Researcher: The target is a YpoC-like domain-containing protein from Bacillaceae, possibly a single domain of it: MDNDKIISDITEKWNARKEHLTSLFRNRDKSAVKVPMDEAIDAFLTFLFVMNGKRRPDKEIFQDDLIGLEYKPINLDERLSFILKKPNQYHSFVQLNELYLELLKLYAKMKIRKYKK

The starting binder is a nanobody, numbered sequentially along its chain: QVQLVESGGGLVQPGGSLRLSCAASGFSISGKSMIWVRQAPGKGPEWIAYIGAGGTTIRDDSTKGRFTISRDNAKNTLYLQMTSLKPEDTALYYCARFSFTNPLSSYRGPGTQVTVSS

Folding the sequences together gives this model.
């Protein structure tokens, strides 16, 4: 599948999940947020590897797997570990949204470099 | 031959202290994210302390201020200093290499038992 298509699909799903999660947290339905948060975190990891032109590891992803990625948010390993500690907390959702925004910004910069004269 | 082996558990009175060790072999803990996890009988696993590749630590709120994670890269050993121990801290304690896809990681040791009882 085309990498740009994969990233577009993840972005569309994130926009929908973001609205859904916002509603769930507003209604204090923390039991319902875990699955959407887990799915959003998983999709973020796919986005990260795909935009760097790398295969996502089939097994577990460790800090070493992030070292070779040229385009990644700062302090990514520590920020993801905070989110994974309590993925059903509103603060974790806020941090995840920040990570998505940063990755989208990096992706836009990468695409601009592809079209330089 | 990646291996983690915990030690330093035992029976201790409430209010006591223990220092757990986790000796790593087959890989270097330097520059790796590492975690301590505990599991009490009949309960799910609970991660209680994390140390990142850069040395940043994250602690579980319930143990904040009582448990301190650290490492000695020269000895390839992770530590958990526990103070002011309570009966609810009774559990099997193990260390693990932190995984972003499985936070309770398959790279773990067999654990060391900590029992807090008067």
């Amino acid at each position: 599948m085309d990498n740009d298509k994969i990233i577009s699909d993840i972005t569309e799903k994130w926009n929908a999940r973001k609205e859904h999660l916002t509603s769930l947290f507003r209604n204090r339905d923390k039991s319902a947020v875990k699955v959407p948060m887990d799915e959003a975190i998983d999709a973020f990891l796919t986005f990260l590897f795909v935009m760097n032109g790398k295969r996502r590891p089939d097994k577990e992803i460790f800090q070493d797997d992030l070292i070779g990625l040229e385009y990644k948010p700062i302090n990514l390993d520590e920020r993801l570990s905070f989110i994974l500690k309590k993925p059903n907390q509103y603060h974790s959702f806020v941090q995840l949204n920040e990570l998505y925004l940063e990755l989208l910004k990096l992706y836009a910069k990468m695409k601009i470099r592809k079209y330089k004269k | 031959q990646v291996q983690l082996v915990e030690s330093g558990g035992g029976l201790v009175q409430p209010g006591g202290s223990l220092r757990l060790s986790c000796a790593a072999s087959g890989f270097s803990i330097s520059g790796k994210s590492m975690i301590w996890v505990r599991q009490a009988p009949g309960k799910g696993p609970e991660w209680i302390a994390y140390i990142g590749a850069g040395g940043t630590t994250i602690r579980d709120d319930s143990t904040k201020g009582r448990f301190t994670i650290s490492r000695d890269n020269a000895k390839n050993t992770l530590y958990l200093q526990m103070t002011s121990l309570k009966p609810e801290d009774t559990a099997l304690y193990y260390c693990a290499r932190f995984s972003f896809t499985n936070p309770l990681s398959s790279y773990r040791g067999p654990g060391t038992q900590v029992t807090v009882s008067s």

Where does it sit?

Modeller: The structures and binding outcomes here are all predictions, with no measurements behind them. The nanobody covers the target's loop around E60, I61 and F62 and nearby helices bearing Q63, D64 and the stretch from D77 to K85. Its CDR3 sets F100 among hydrophobic side chains, while its CDR2 and framework lie along target E78, S81 and K85.

Researcher: Binder K32 in CDR1 rests against target D64, and S99 in CDR3 hydrogen-bonds to target E60 and touches F62. What do K32N and S99E do?

Modeller: The variant is predicted to bind far worse, and no reliable pose emerges. Removing a positive charge near target D64 while adding a negative one near E60 probably suits this acidic surface poorly.

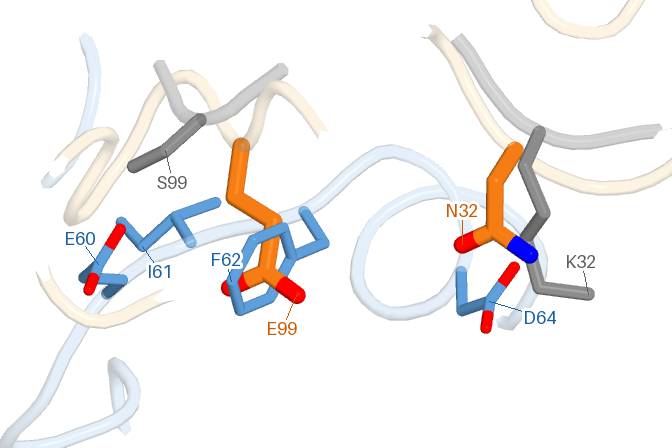
S99E and K32N laid onto the starting pose, with old side chains gray, new ones orange, and target E60, I61, F62 and D64 blue. Dashes in these pictures mark polar contacts in a single prediction; the text follows the consensus of the predictions, so the two can differ.

Researcher: What about F98N and F100D? Binder F98 lies against target S81 and L84. F100 makes a backbone hydrogen bond with target I61 and nestles among residues including F62, L66, D77 and L80.

Modeller: Predicted affinity falls steeply, and the binder cannot be placed with confidence. Small polar side chains presumably cannot replace the rings on this hydrophobic patch.

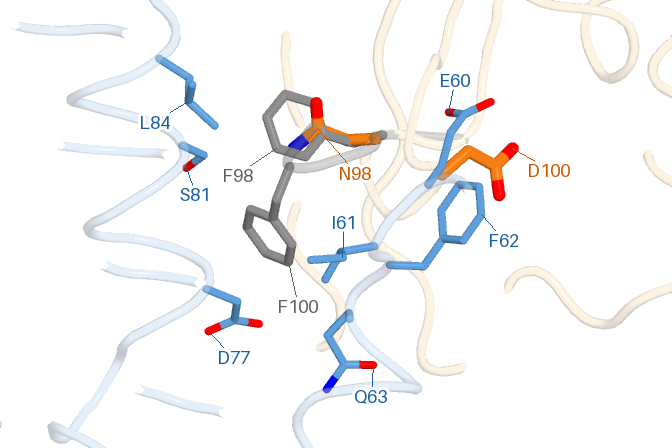
F100D and F98N laid onto the starting pose, near target I61, F62, D77, S81 and L84.

Researcher: In CDR2, G54 has no lasting target contact and T56 leans on target E78. How do G54L and T56A fare?

Modeller: They are predicted to be harmless but bring no gain, so the starting design remains the current lead. The leucine finds no steady partner and the alanine only grazes target E78, suggesting that the threonine's packing matters little here.

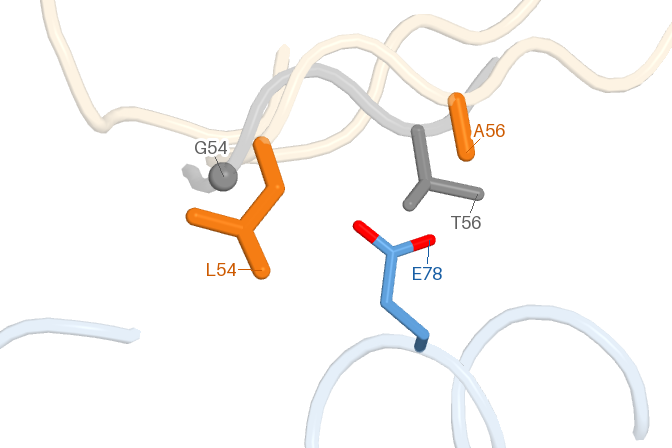
T56A and G54L, shown with target E78.

Researcher: And Y50F with P103Y? Binder Y50 in CDR2 hydrogen-bonds to target S81, and P103 in CDR3 touches target L84.

Modeller: This variant is predicted to bind better and becomes the current lead. Binder F50 lies across target D77, E78 and S81, while Y103 only brushes L84. Binder S33 gains hydrogen bonds to target Q63 and D77, though some packing on target F82 and L84 is lost. Dropping the hydroxyl may let the ring settle against the helix, but either mutation could contribute.

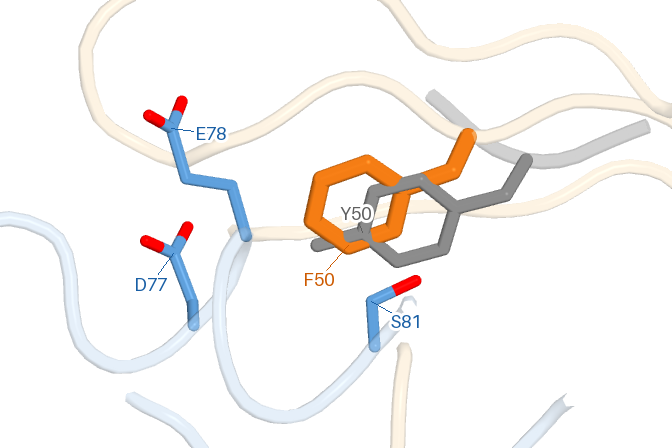
Y50F beside target D77, E78 and S81.

Researcher: Binder G52 in CDR2 just reaches target D77, and S99 still bonds to target E60. What happens with G52S and S99D?

Modeller: The pair comes out far behind in the prediction, without a dependable pose. As with the earlier glutamate, repulsion from target E60 is plausible, and the serine at binder position 52 might add crowding.

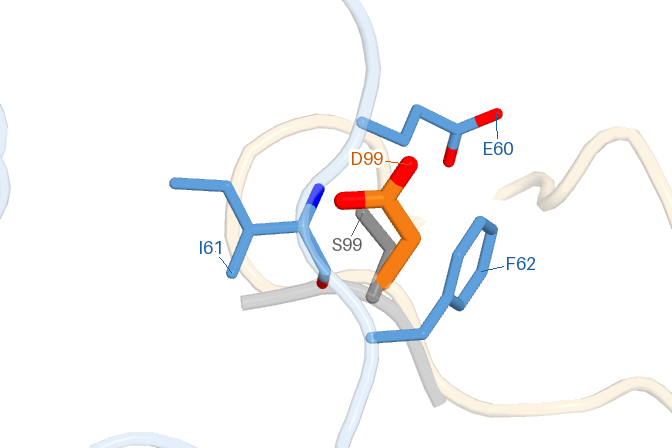
S99D laid onto the current lead's pose, beside target E60, I61 and F62.

Researcher: Consider S99M and F100H, which replace the binder's serine at target E60 and its ring among target I61, L66, L76 and L80.

Modeller: They are predicted to be very harmful, and the binder's placement becomes uncertain. Methionine cannot reproduce the hydroxyl's hydrogen bond, and histidine is more polar than phenylalanine, so either could be responsible.

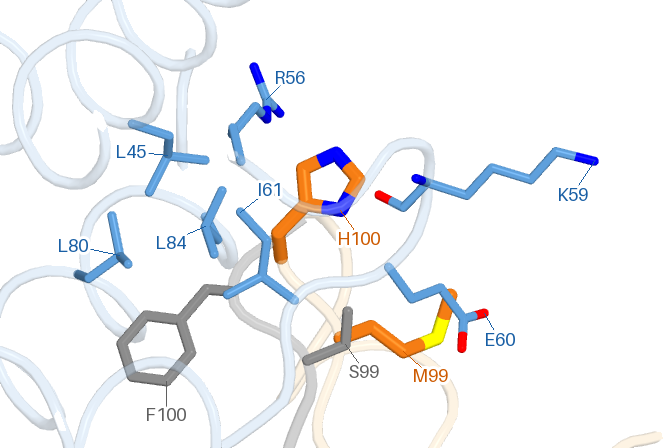
F100H and S99M, with target residues including E60, I61, L80 and L84.

Researcher: What of F50L and S99G? Binder F50 spans target D77, E78 and S81, while S99 meets target E60 and F62.

Modeller: Predicted affinity drops sharply, again with no trustworthy pose. Leucine may cover the helix less well, while glycine gives up the hydroxyl and may loosen CDR3.

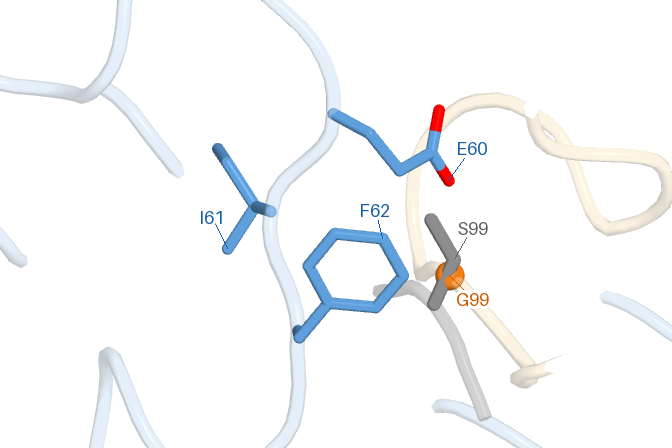
S99G near target E60, I61 and F62.

Researcher: Suppose F50Y restores the tyrosine at that helix, and F98M replaces the binder's ring on target D77, S81 and L84.

Modeller: That variant is predicted to bind worse. Binder Y50 retains only target S81, and M98 keeps S81 and L84. Neither packs against target D77, which also loses a hydrogen bond from the backbone of binder A53. A looser fit around that aspartate may be the cost.

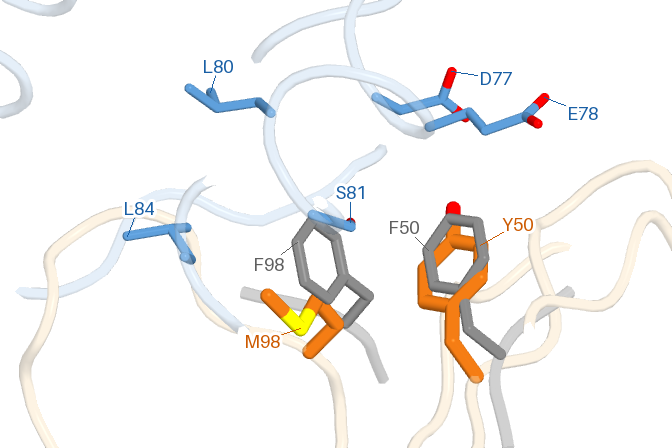
F98M and F50Y along target D77, E78, L80, S81 and L84.

Researcher: Binder S33 in CDR1 hydrogen-bonds to target Q63 and D77, as S99 does to target E60. How do S33K and S99R compare?

Modeller: They come out behind in the prediction. The lysine forms a salt bridge with target D77 and the arginine with E60, but the bond to Q63 goes, and binder K32 loses its salt bridge to target D64. Complementary charge apparently does not make up for disturbing the arrangement around the small serines.

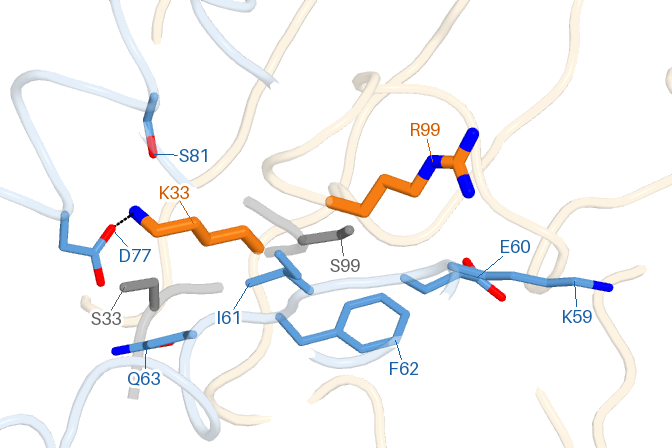
S99R and S33K, with target residues including E60, F62, Q63 and D77.

Researcher: What about F98R and T101I? Binder F98 covers target D77, S81 and L84, and T101 touches target I61 and hydrogen-bonds to its backbone.

Modeller: Predicted affinity falls. The arginine hydrogen-bonds to target S81 but lacks the ring's packing, and the isoleucine lies along target K59, E60 and I61 without the backbone bond. Links from binder K32 to target D64 and from S33 to Q63 also go, so the new contacts probably repay less than is lost.

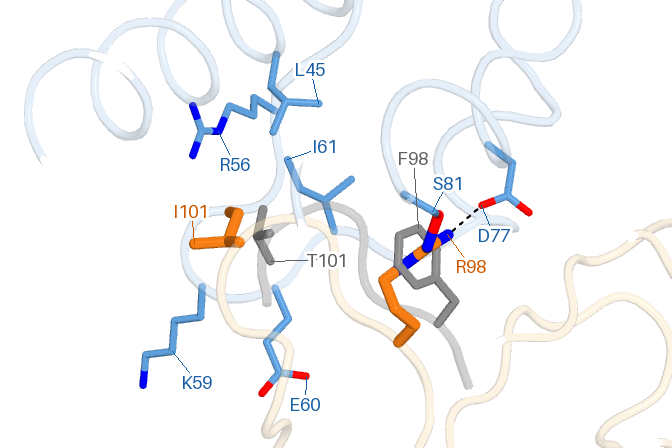
T101I and F98R, with target residues including K59, E60, I61, D77 and S81.

Researcher: Neither S28 in CDR1 nor G54 in CDR2 has a steady target contact. What do S28T and G54K do?

Modeller: They are predicted to be helpful, and both join the current lead. Binder T28 makes no lasting contact, K54 grazes target N75, and T101 loses its hydrogen bond to target I61. Extra positive charge near an acidic surface may help, but the contacts do not clearly explain the gain.

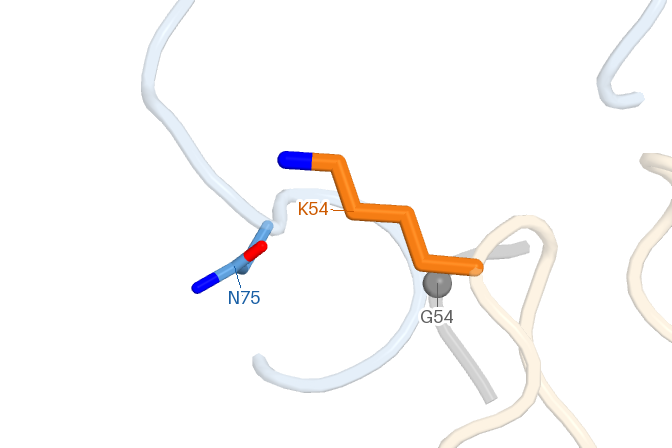
G54K beside target N75.

Researcher: In CDR3, T101 now rests on target I61, and S105 hydrogen-bonds to target E60. What follows from T101G and S105G?

Modeller: The variant is predicted to bind worse. Binder G101 only skims target L45 and L84, and G105 has no stable partner. CDR1 also loses its salt bridge to target D64 and hydrogen bond to Q63. The glycines probably sacrifice both contacts and loop rigidity.

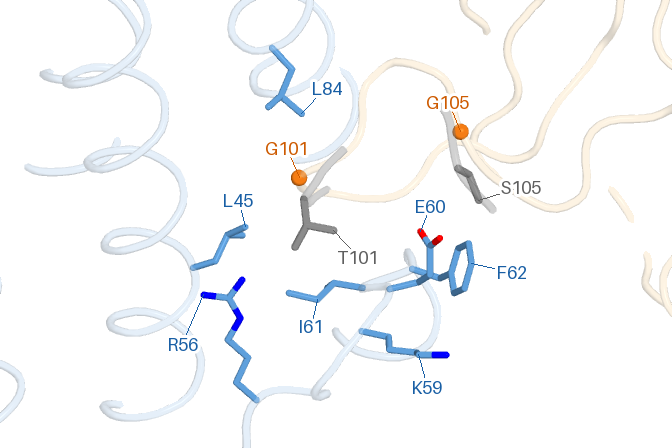
T101G and S105G, with target residues including L45, E60, I61 and L84.

Researcher: Take F50Y with F100L. Binder F50 sits on target D77, E78 and S81, and F100 reaches target I61, F62, Q63, L66, L76, D77 and L80.

Modeller: Predicted affinity falls a long way. The leucine keeps the backbone bond to target I61 but no longer reaches F62, Q63 or L76. The tyrosine hydrogen-bonds to target D77 and the E78 backbone, while binder S33, A53 and S99 lose hydrogen bonds. Leucine likely underfills the pocket, although the tyrosine may share the blame.

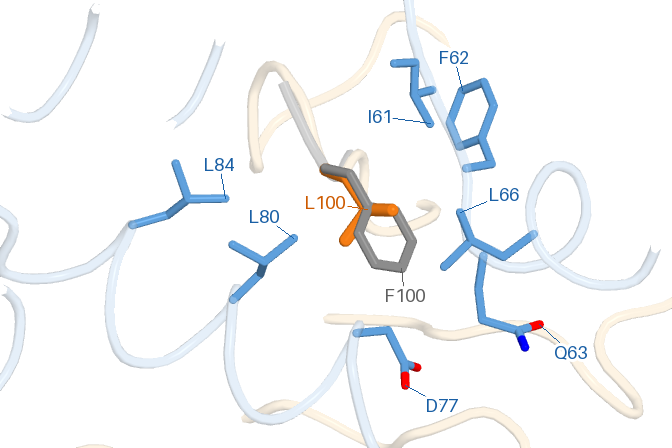
F100L among target I61, F62, Q63, L66, D77, L80 and L84.

Researcher: Binder I58 in CDR2 touches target E78, and L104 in CDR3 has no regular contact. How do I58R and L104F fare?

Modeller: The variant comes out ahead in the prediction and becomes the current lead. The arginine lightly touches target E78 and F82, and the phenylalanine has no steady target partner. Binder W47 trades a backbone hydrogen bond to target K85 for a hydrogen bond to S81. Attraction to target E78 or a change in CDR3 shape might contribute, but the contacts leave the cause open.

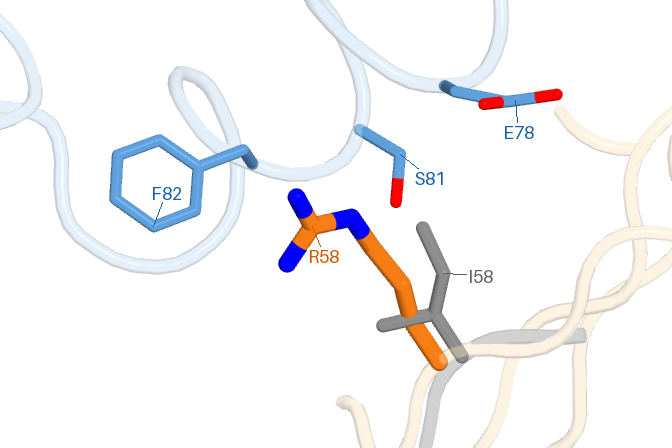
I58R near target E78, S81 and F82.

Researcher: And F50Y with T56G? Binder F50 still covers target D77, E78 and S81, and T56 now hydrogen-bonds to E78.

Modeller: Together they are predicted to be harmful. The tyrosine touches only target S81, and the glycine loses hold of E78. Binder R58 gains a salt bridge to target E78, but S33 and A53 lose their hydrogen bonds to target D77, again suggesting a poorer fit there.

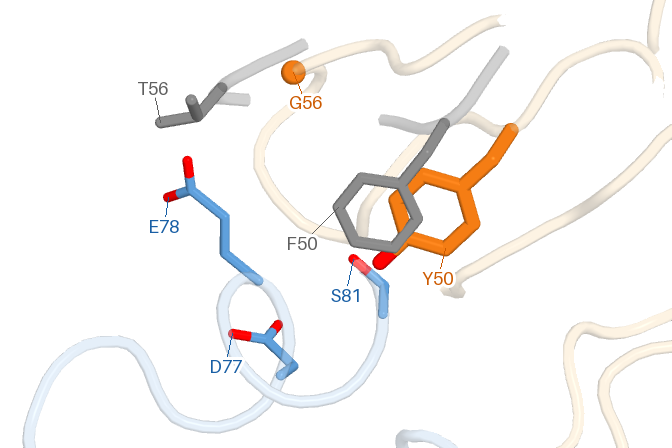
F50Y and T56G beside target D77, E78 and S81.

Researcher: Binder K54 now hydrogen-bonds to target N75, and F98 remains against target D77, S81 and L84. What about K54G and F98H?

Modeller: The variant is predicted to bind much worse. The glycine loses target N75, and the histidine touches and hydrogen-bonds to S81 but gives up D77 and L84. Those losses seem to outweigh contacts gained elsewhere with target E78 and K85.

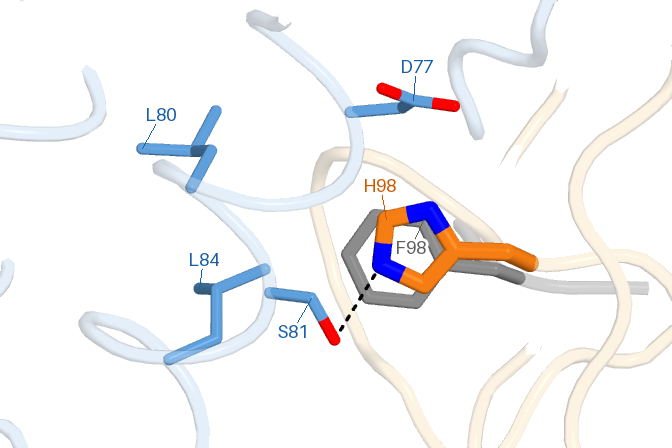
F98H beside target D77, L80, S81 and L84.

Researcher: Which design is best overall?

Modeller: The one carrying S28T, Y50F, G54K, I58R, P103Y and L104F, which has a confidently modelled interface and is predicted to bind far better than the start: QVQLVESGGGLVQPGGSLRLSCAASGFTISGKSMIWVRQAPGKGPEWIAFIGAKGTTRRDDSTKGRFTISRDNAKNTLYLQMTSLKPEDTALYYCARFSFTNYFSSYRGPGTQVTVSS

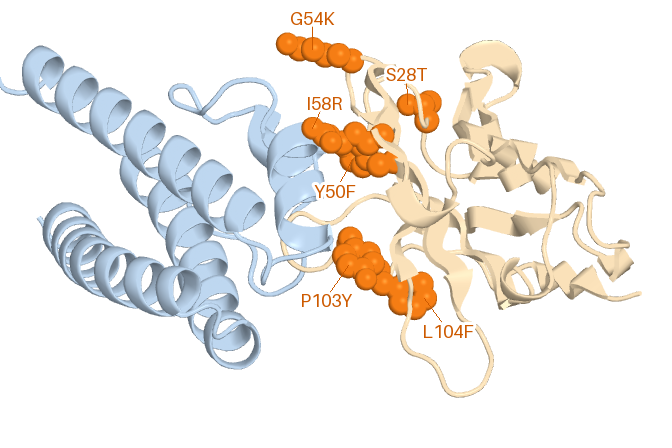
The final complex, with the target pale blue, the binder pale orange, and side chains that differ from the start as orange spheres.

Researcher: What does this target want from a binder?

Modeller: The mutations come in pairs, so preferences at single positions are inferences. The predictions favor phenylalanine at binder positions 100, 98 and 50. F100 fills the pocket between target I61, F62, L66 and L80, while F98 and F50 cover the helix around target D77 and S81.

Around that core, they favor small hydrogen-bonding side chains, with binder S99 and S105 at target E60, and binder S33 at target Q63 and D77. Positive charge appears to suit the edges, where binder K32 and R97 pair with target D64, and binder K54 and R58 approach target N75 and E78.

The predictions argue against acidic residues facing target E60, long basic side chains replacing the serines at binder positions 33 and 99, and glycine in place of contacting side chains. They also disfavor tyrosine at binder position 50, and polar or nonaromatic replacements for the core phenylalanines, even where these add a hydrogen bond.